Designing a minibinder against NirD

How does a small protein hold on to a surface made of beta strands and short loops? Such a site mixes nonpolar side chains that favor burial with backbone groups and charges that need new partners when water is displaced. Our example is NirD, the small subunit of nitrite reductase from Actinomycetes.

The target sequence is: MITTTEPVCRLDDLLPERPVAAMIDGRQVAIVRLHDDRVVAVGMWDPFARANVMARGLVGSSLVDGEDVPVLFSPMYKQAFDLRTGVCLSDPAKALGTWAVAVLDGRVFVGSQVTEEAPLRRPAEGLARAG

The starting minibinder is: SKEYVKKAREMVKKAEKYLKLLKKKEVTFEEVERALEEINDFLFTGVAPDFGSKEEKEEMIKLFQKYMKLDKEMRRIIKERKENGEDDDDLLNN

Predicted structure:
């Protein structure tokens, strides 16, 4: 449960590479502090496991086009999601949602959703893609 | 630092303008969403900006909180109108 204007936590509440779950506007979101103190936010819903598990995943890096990029590995099936975009490295049709993040005066604010998860999570058509 | 705060004030004023246009039905949902994306790209970098004074830090927090209220209200309005069957084609055709 988070209001529109209050910080989710302090930066010091986040240990580097240890995701933390939060509720943002009724959605479960994983918040990740990277080693360089950049903070990112991705969806908890793992589209492979079909469960809100991503905050239990491991932060790491994967080689993409010759560069190490920060990733979050699913705790269930070990698929790697690019923490910058939410997109699964091995299957670009699968993605976590991403949220806007700001860090001000040691406080972490999570704004609105920037990208949607893929496939979209719908009650009657849980595998439908966004149009 | 002072330039960053000035730009943030401009971004918040832009959000206020778009909320007014949205309430008047004088802007498409897509236009509002694009404006919010531009403002988010500037304000929500995930990295702490470098501020000069405590006054600047305090003002920036107030500006961020004000923007977050505006952003949420605009998204709420768009969601409610879409749930009531409105889309951008209705605006463009009327």
């Amino acid at each position: 449960m988070i209001t529109t204007t209050e910080p989710v936590c302090r930066l010091d509440d986040l240990l580097p590479e240890r995701p933390v779950a939060a509720m943002i506007d009724g959605r479960q979101v994983a918040i990740v502090r990277l080693h360089d103190d950049r903070v990112v936010a991705v969806g908890m819903w793992d589209p492979f496991a079909r469960a809100n598990v991503m905050a239990r995943g491991l932060v790491g890096s994967s080689l993409v086009d010759g560069e190490d990029v920060p990733v979050l590995f699913s705790p269930m099936y070990k698929q790697a999601f690019d923490l910058r975009t939410g997109v699964c490295l091995s299957d670009p049709a699968k993605a976590l949602g991403t949220w806007a993040v700001a860090v001000l005066d040691g406080r972490v604010f999570v704004g609105s959703q920037v990208t949607e998860e893929a496939p979209l999570r719908r009650p009657a058509e849980g595998l439908a893609r966004a149009g | 630092s002072k330039e960053y705060v000035k730009k943030a004030r401009e971004m918040v004023k832009k959000a206020e303008k778009y909320l007014k246009l949205l309430k008047k039905k004088e802007v498409t949902f897509e236009e509002v969403e694009r404006a919010l994306e531009e403002i988010n790209d500037f304000l929500f970098t995930g990295v702490a900006p470098d501020f000069g004074s405590k006054e600047e830090k305090e003002e920036m927090i107030k500006l961020f909180q004000k923007y977050m209220k505006l952003d949420k209200e605009m998204r709420r309005i768009i969601k409610e109108r879409k749930e009531n069957g409105e889309d951008d084609d209705d605006l463009l055709n009327n």

The binder meets the target mainly through a loop, which includes residues 44 to 52, and through its third helix. The structures and the changes in binding that we discuss are all computed, and none is measured. We compare each variant with the working design, meaning the best one so far.

1. We begin with F44→V in the binder's loop, where the phenylalanine rests against target residues A100, V101, A102 and G111. Once this substitution is made, the binder is predicted to grip more loosely than the starting design, which we keep. Valine still reaches the target's A100 and V101 but loses A102 and G111. It is probably too small to cover this nonpolar patch.

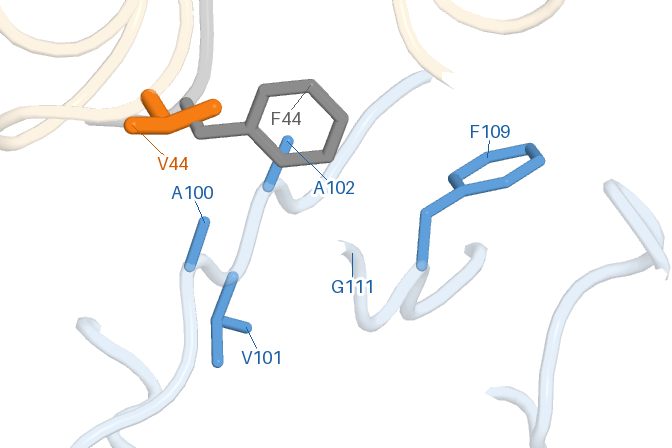
F44→V near target A100, V101, A102, F109 and G111, with the old side chain gray, the new one orange and target residues blue. The close-ups each come from a single predicted structure, whose polar contacts are dashed; the text follows the consensus of the predictions, so the two can differ.

2. Next is Q65→H in the third helix. The glutamine lies against target T5 and hydrogen-bonds to its backbone. The substitution has essentially no effect on predicted binding, so Q65 stays. Histidine gives up T5 for target F109, while binder I61 shifts from target L104 to D105 and binder K72 loses its salt bridge. The gains and losses may roughly cancel.

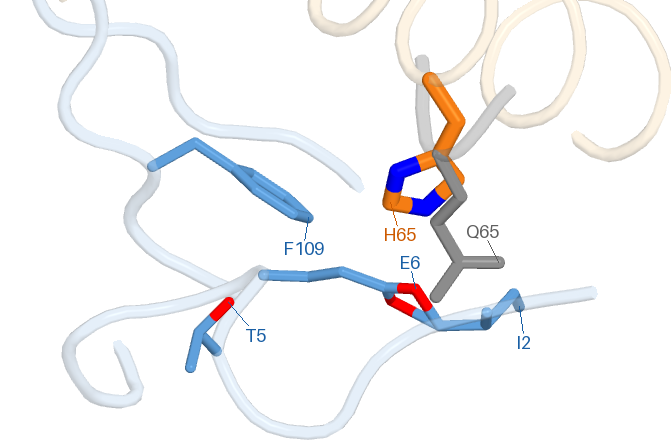
Q65→H with target I2, T5, E6 and F109.

3. Back in the loop, A48→D replaces an alanine that touches target V103. With aspartate installed, we have a superior binder in the prediction, and it becomes the working design. D48 touches target V103 and L104 and hydrogen-bonds to the backbone of D105 and G106, although binder K69 leaves target T5. A short carboxylate is well suited to accepting hydrogen bonds from backbone amides, which likely explains why it helps even beside an acidic target residue.

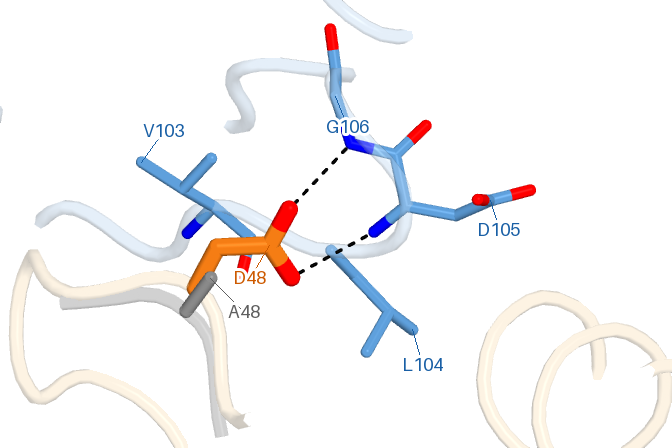
A48→D with target V103, L104, D105 and G106.

4. F44→R puts arginine in place of the ring that covers target A100, V101, A102 and G111. Once it is made, the binder is expected to hold far more loosely than the working design, and we keep F44. The variant cannot be placed reliably on the target, so we have no new contacts to read. Burying a charge on a nonpolar patch is presumably costly.

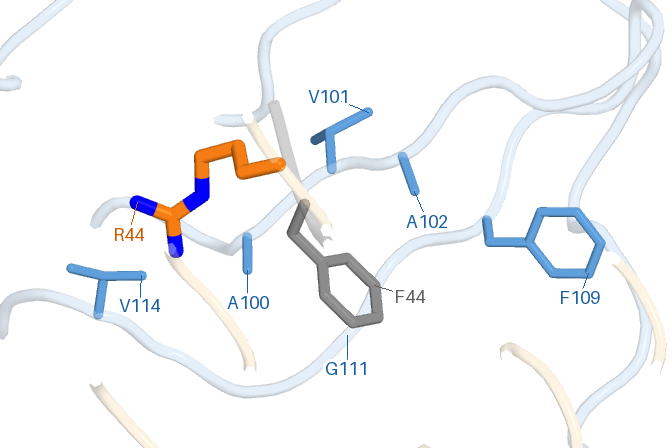
F44→R laid onto the earlier design's pose, near target A100, V101, A102, F109, G111 and V114.

5. Now consider G46→K. This loop glycine forms backbone hydrogen bonds with the backbones of target V39 and V101. The substitution greatly weakens predicted binding, and glycine stays. Lysine makes no lasting contact with the target. Such close backbone pairing may leave no room for a side chain, or may need a conformation that glycine adopts most easily.

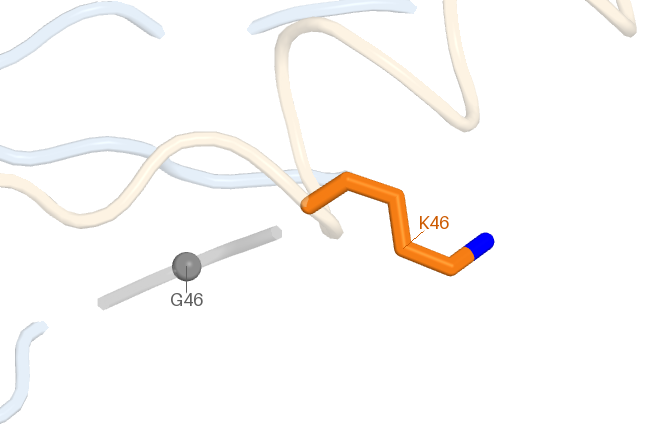
G46→K, with the old binder laid onto the new pose.

6. G52→L changes another loop glycine, one with no persistent target contact. With leucine installed, the binder is computed to be superior, and we carry A48→D/G52→L forward. Leucine has no persistent target contact either, though binder K69 returns to target T5. The contacts do not really explain the gain. One possibility is that leucine limits the loop's flexibility.

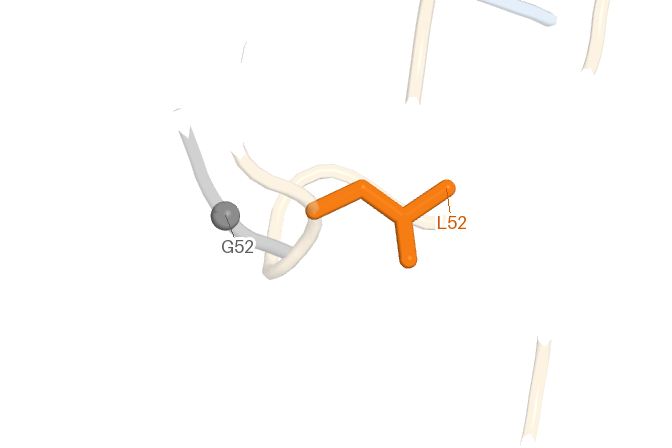
G52→L, with no target residue close enough to be drawn.

7. In the third helix, K72→Y replaces a lysine that forms a salt bridge with target D25. Once this is done, the predicted grip is about as tight as that of the working design, which remains unchanged. Tyrosine lies against target T3 instead. Either that contact compensates, or the salt bridge contributes little, as is common for ion pairs exposed to water.

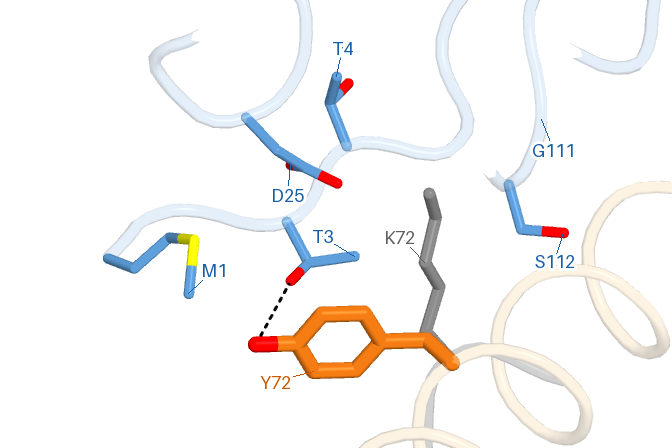
K72→Y near target T3, T4, D25 and S112.

8. With D48→W, we replace the aspartate that touches target V103 and L104 and bonds to the backbone of D105 and G106. This sharply weakens modelled binding, so D48 stays. Tryptophan touches target L104 and pairs its backbone with V103, but the aspartate's hydrogen bonds disappear. Binder G46 also trades target V39 and V101 for V103, and binder V47 leaves target R38. The bulky ring seems to push the loop out of register.

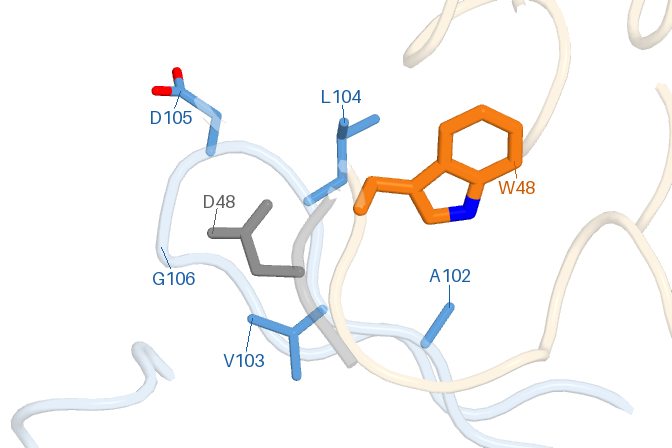
D48→W with target A102, V103, L104, D105 and G106.

9. M68→W alters a third-helix methionine nestled against target T5 and F109. With tryptophan installed, the prediction is a far inferior binder, and we retain M68. The ring keeps target T5 and reaches G111 and S112, but loses F109. Meanwhile, target D105 gains contact with binder D48 and loses a salt bridge to binder K57. A rigid indole probably cannot fit where the flexible methionine does.

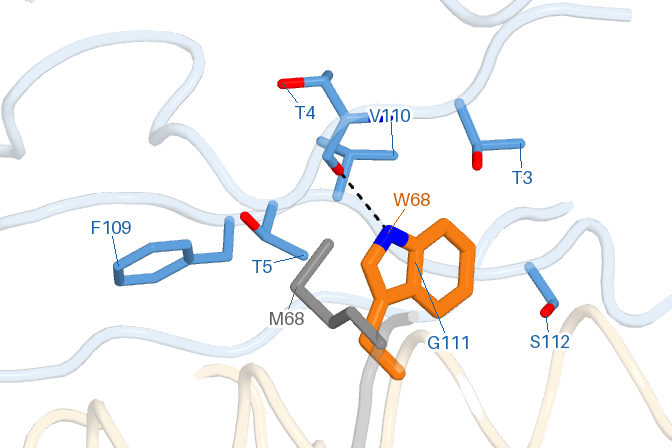
M68→W near target T5, F109, G111 and S112.

10. We now see F44→R in the design that carries L52, where the phenylalanine still covers target A100, V101, A102 and G111. Once arginine is in, the computed grip is far looser, and F44 remains. Again no trustworthy bound arrangement emerges. Together with the valine variant, this suggests that the patch needs both size and nonpolar character.

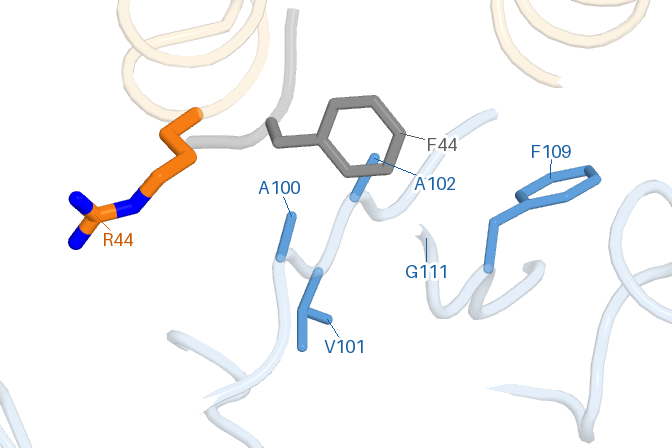
F44→R laid onto the earlier design's pose, near target A100, V101, A102, F109 and G111.

11. K69→L replaces a third-helix lysine that leans on target T5. It has no appreciable effect on predicted binding and is not adopted. Leucine touches the same threonine, and binder M60 picks up target L104. The contact at position 69 apparently does not depend on a positive charge.

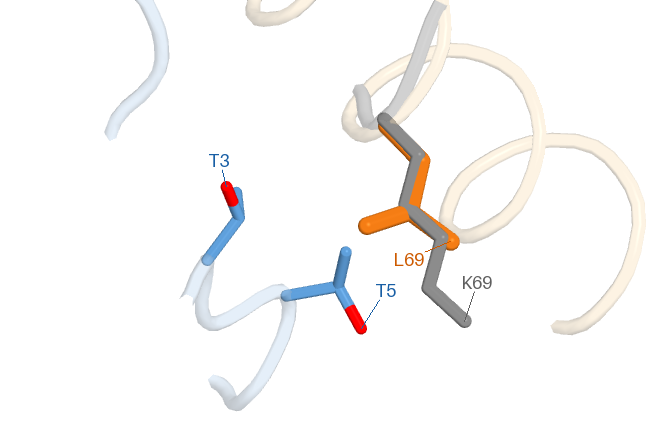
K69→L with target T3 and T5.

12. In the second helix, L43→F enlarges a leucine that only grazes target A102. With phenylalanine installed, the binder is predicted to be inferior, so L43 stays. The ring also just grazes A102, while binder M68 gains contact with target T4. These contacts do not account for the loss, though the ring might disturb how the neighboring loop is held.

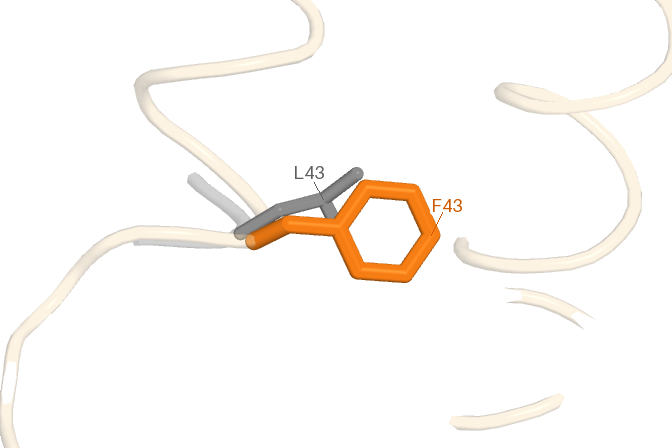
L43→F, with no target residue within drawing range.

13. R75→Y takes us to the third helix, where arginine both rests on target S112 and hydrogen-bonds to it. Once the substitution is made, the expected grip is looser, and we keep R75. Tyrosine stays against the serine but makes no hydrogen bond. That missing bond is the likely cost, since a stiff ring has fewer ways to aim its polar group than arginine does.

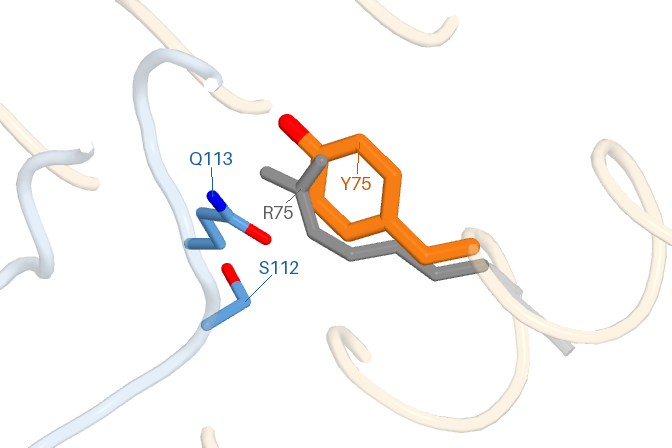
R75→Y with target S112 and Q113.

14. K72→Q revisits the lysine paired with target D25. The substitution leaves computed binding about where it is, and the working design stands. Glutamine drops the salt bridge and instead touches and hydrogen-bonds to target T4. As with tyrosine, it appears that this position can exchange one nearby partner for another at little cost.

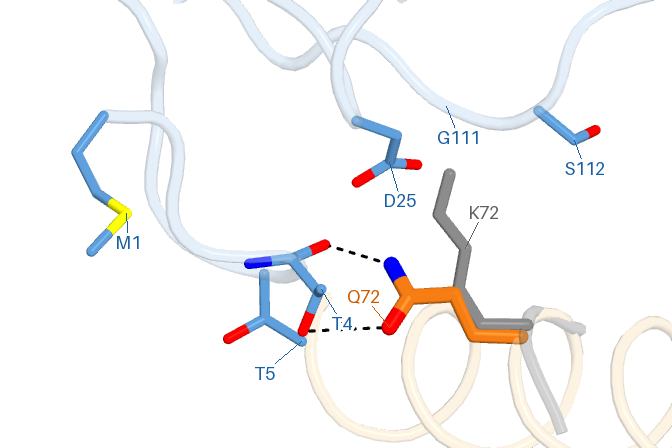
K72→Q near target T4, T5, D25 and S112.

15. In the loop, V47→Y replaces a valine that sits against target R38. With tyrosine installed, the binder is modelled as roughly equivalent, so V47 stays. Tyrosine keeps R38 and also reaches target D36, to which it hydrogen-bonds. The added bond may merely repay the cost of taking water away from those polar groups.

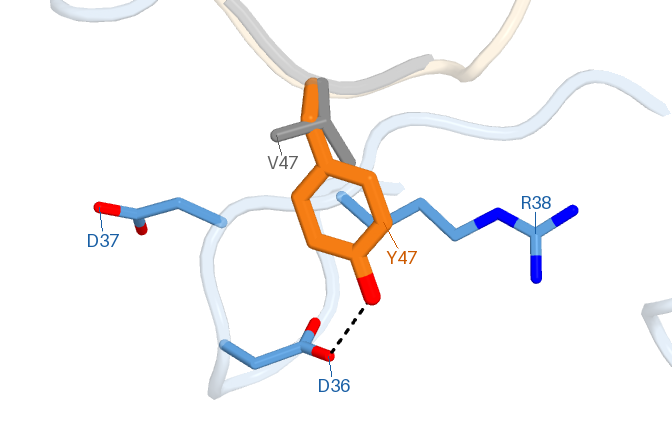
V47→Y with target D36, D37 and R38.

16. K69→Q puts a neutral polar residue in place of the helix lysine beside target T5. Once it is made, the binder is predicted to hold about as tightly as before, and we retain K69. Glutamine also touches T5. Lysine, leucine and glutamine all offer some aliphatic surface, which may be all this contact needs.

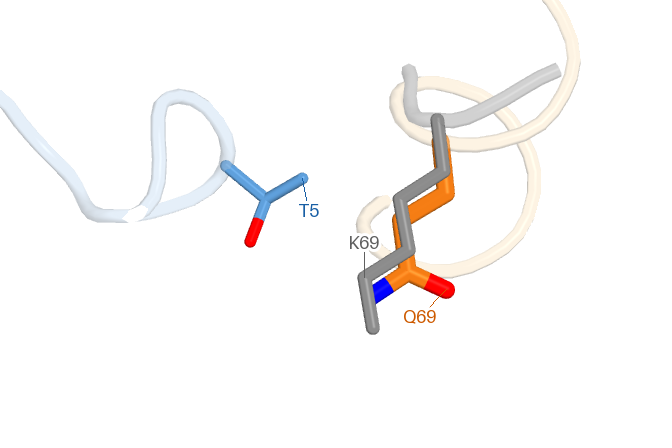
K69→Q with target T5.

17. Farther along the third helix, E83→A shortens a glutamate that just brushes R129 and G131 at the end of the target chain. This has next to no effect on expected binding and is not carried forward. Alanine has no stable contact with the target, suggesting that the glancing contact is worth little.

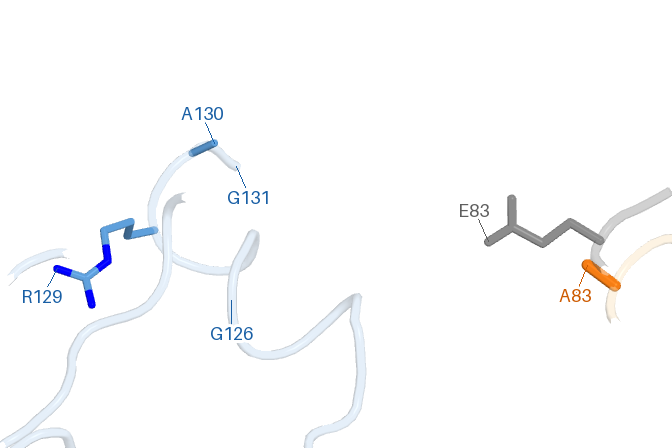
E83→A with target G126, R129, A130 and G131.

18. T45→S removes a methyl group from a loop threonine in only marginal contact with target R38 and V101. With serine installed, the binder is computed to be far inferior, and T45 stays. Serine makes the same marginal contacts, so they offer no explanation. Perhaps the branched threonine shapes the backbone that presents its binder neighbors, F44 and G46.

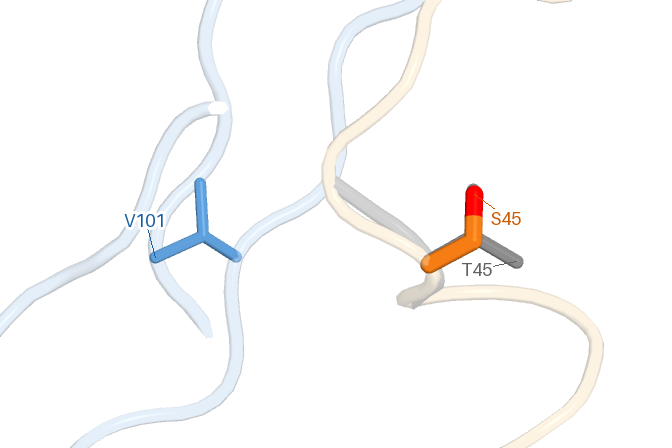
T45→S with target V101.

19. F64→V shrinks a third-helix phenylalanine that lies against target A102, L104 and F109. Once this substitution is made, the binder is predicted to grip more tightly, and the variant becomes the working design. Valine keeps only L104, but binder M60 now reaches that leucine too, and binder Q65 reaches target F109. Binder K54 takes over from K57 in the salt bridge to target D105. The smaller side chain may let the helix settle more favorably against the target.

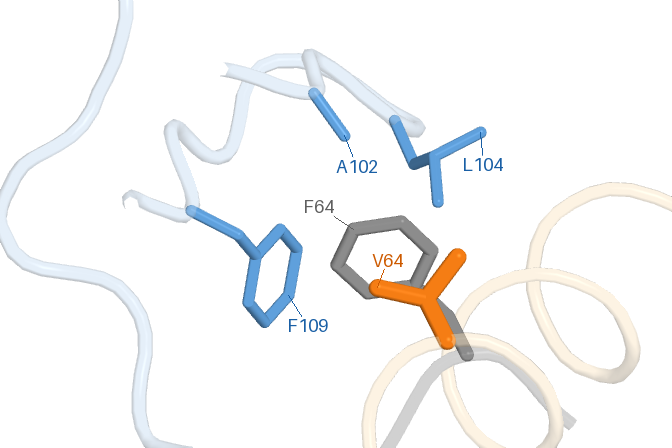
F64→V with target A102, L104 and F109.

The best design overall carries A48→D/G52→L/F64→V. It is predicted to bind far better than the starting design, and its interface is modelled with confidence.

Its sequence is: SKEYVKKAREMVKKAEKYLKLLKKKEVTFEEVERALEEINDFLFTGVDPDFLSKEEKEEMIKLVQKYMKLDKEMRRIIKERKENGEDDDDLLNN

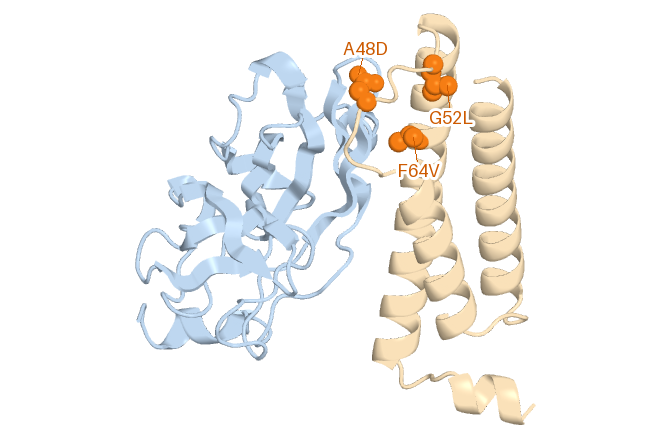
The final complex, with the target pale blue, the binder pale orange and the side chains that differ from the start shown as orange spheres.

So what does this target want from a binder? The predictions favor, above all, a precisely shaped loop. That means a large nonpolar ring at binder position 44 over the target's A100 to A102, and glycine at 46 for backbone pairing with target V39 and V101. It also means aspartate at 48 to accept hydrogen bonds from the backbone of target D105 and G106. Threonine at 45 and leucine at 52 are favored too, possibly for their effect on the loop's shape.

Along the binder's third helix, the predictions favor a compact nonpolar residue at 64 against target L104, a flexible methionine at 68 against target T5 and F109, and arginine at 75 to hydrogen-bond with target S112. Binder positions 47, 65, 69, 72 and 83 tolerate the substitutions tried. The changes to avoid, on these predictions, are a smaller or positively charged residue at 44, a long side chain at 46, serine at 45, and bulky aromatic rings at 43, 48, 68 or 75.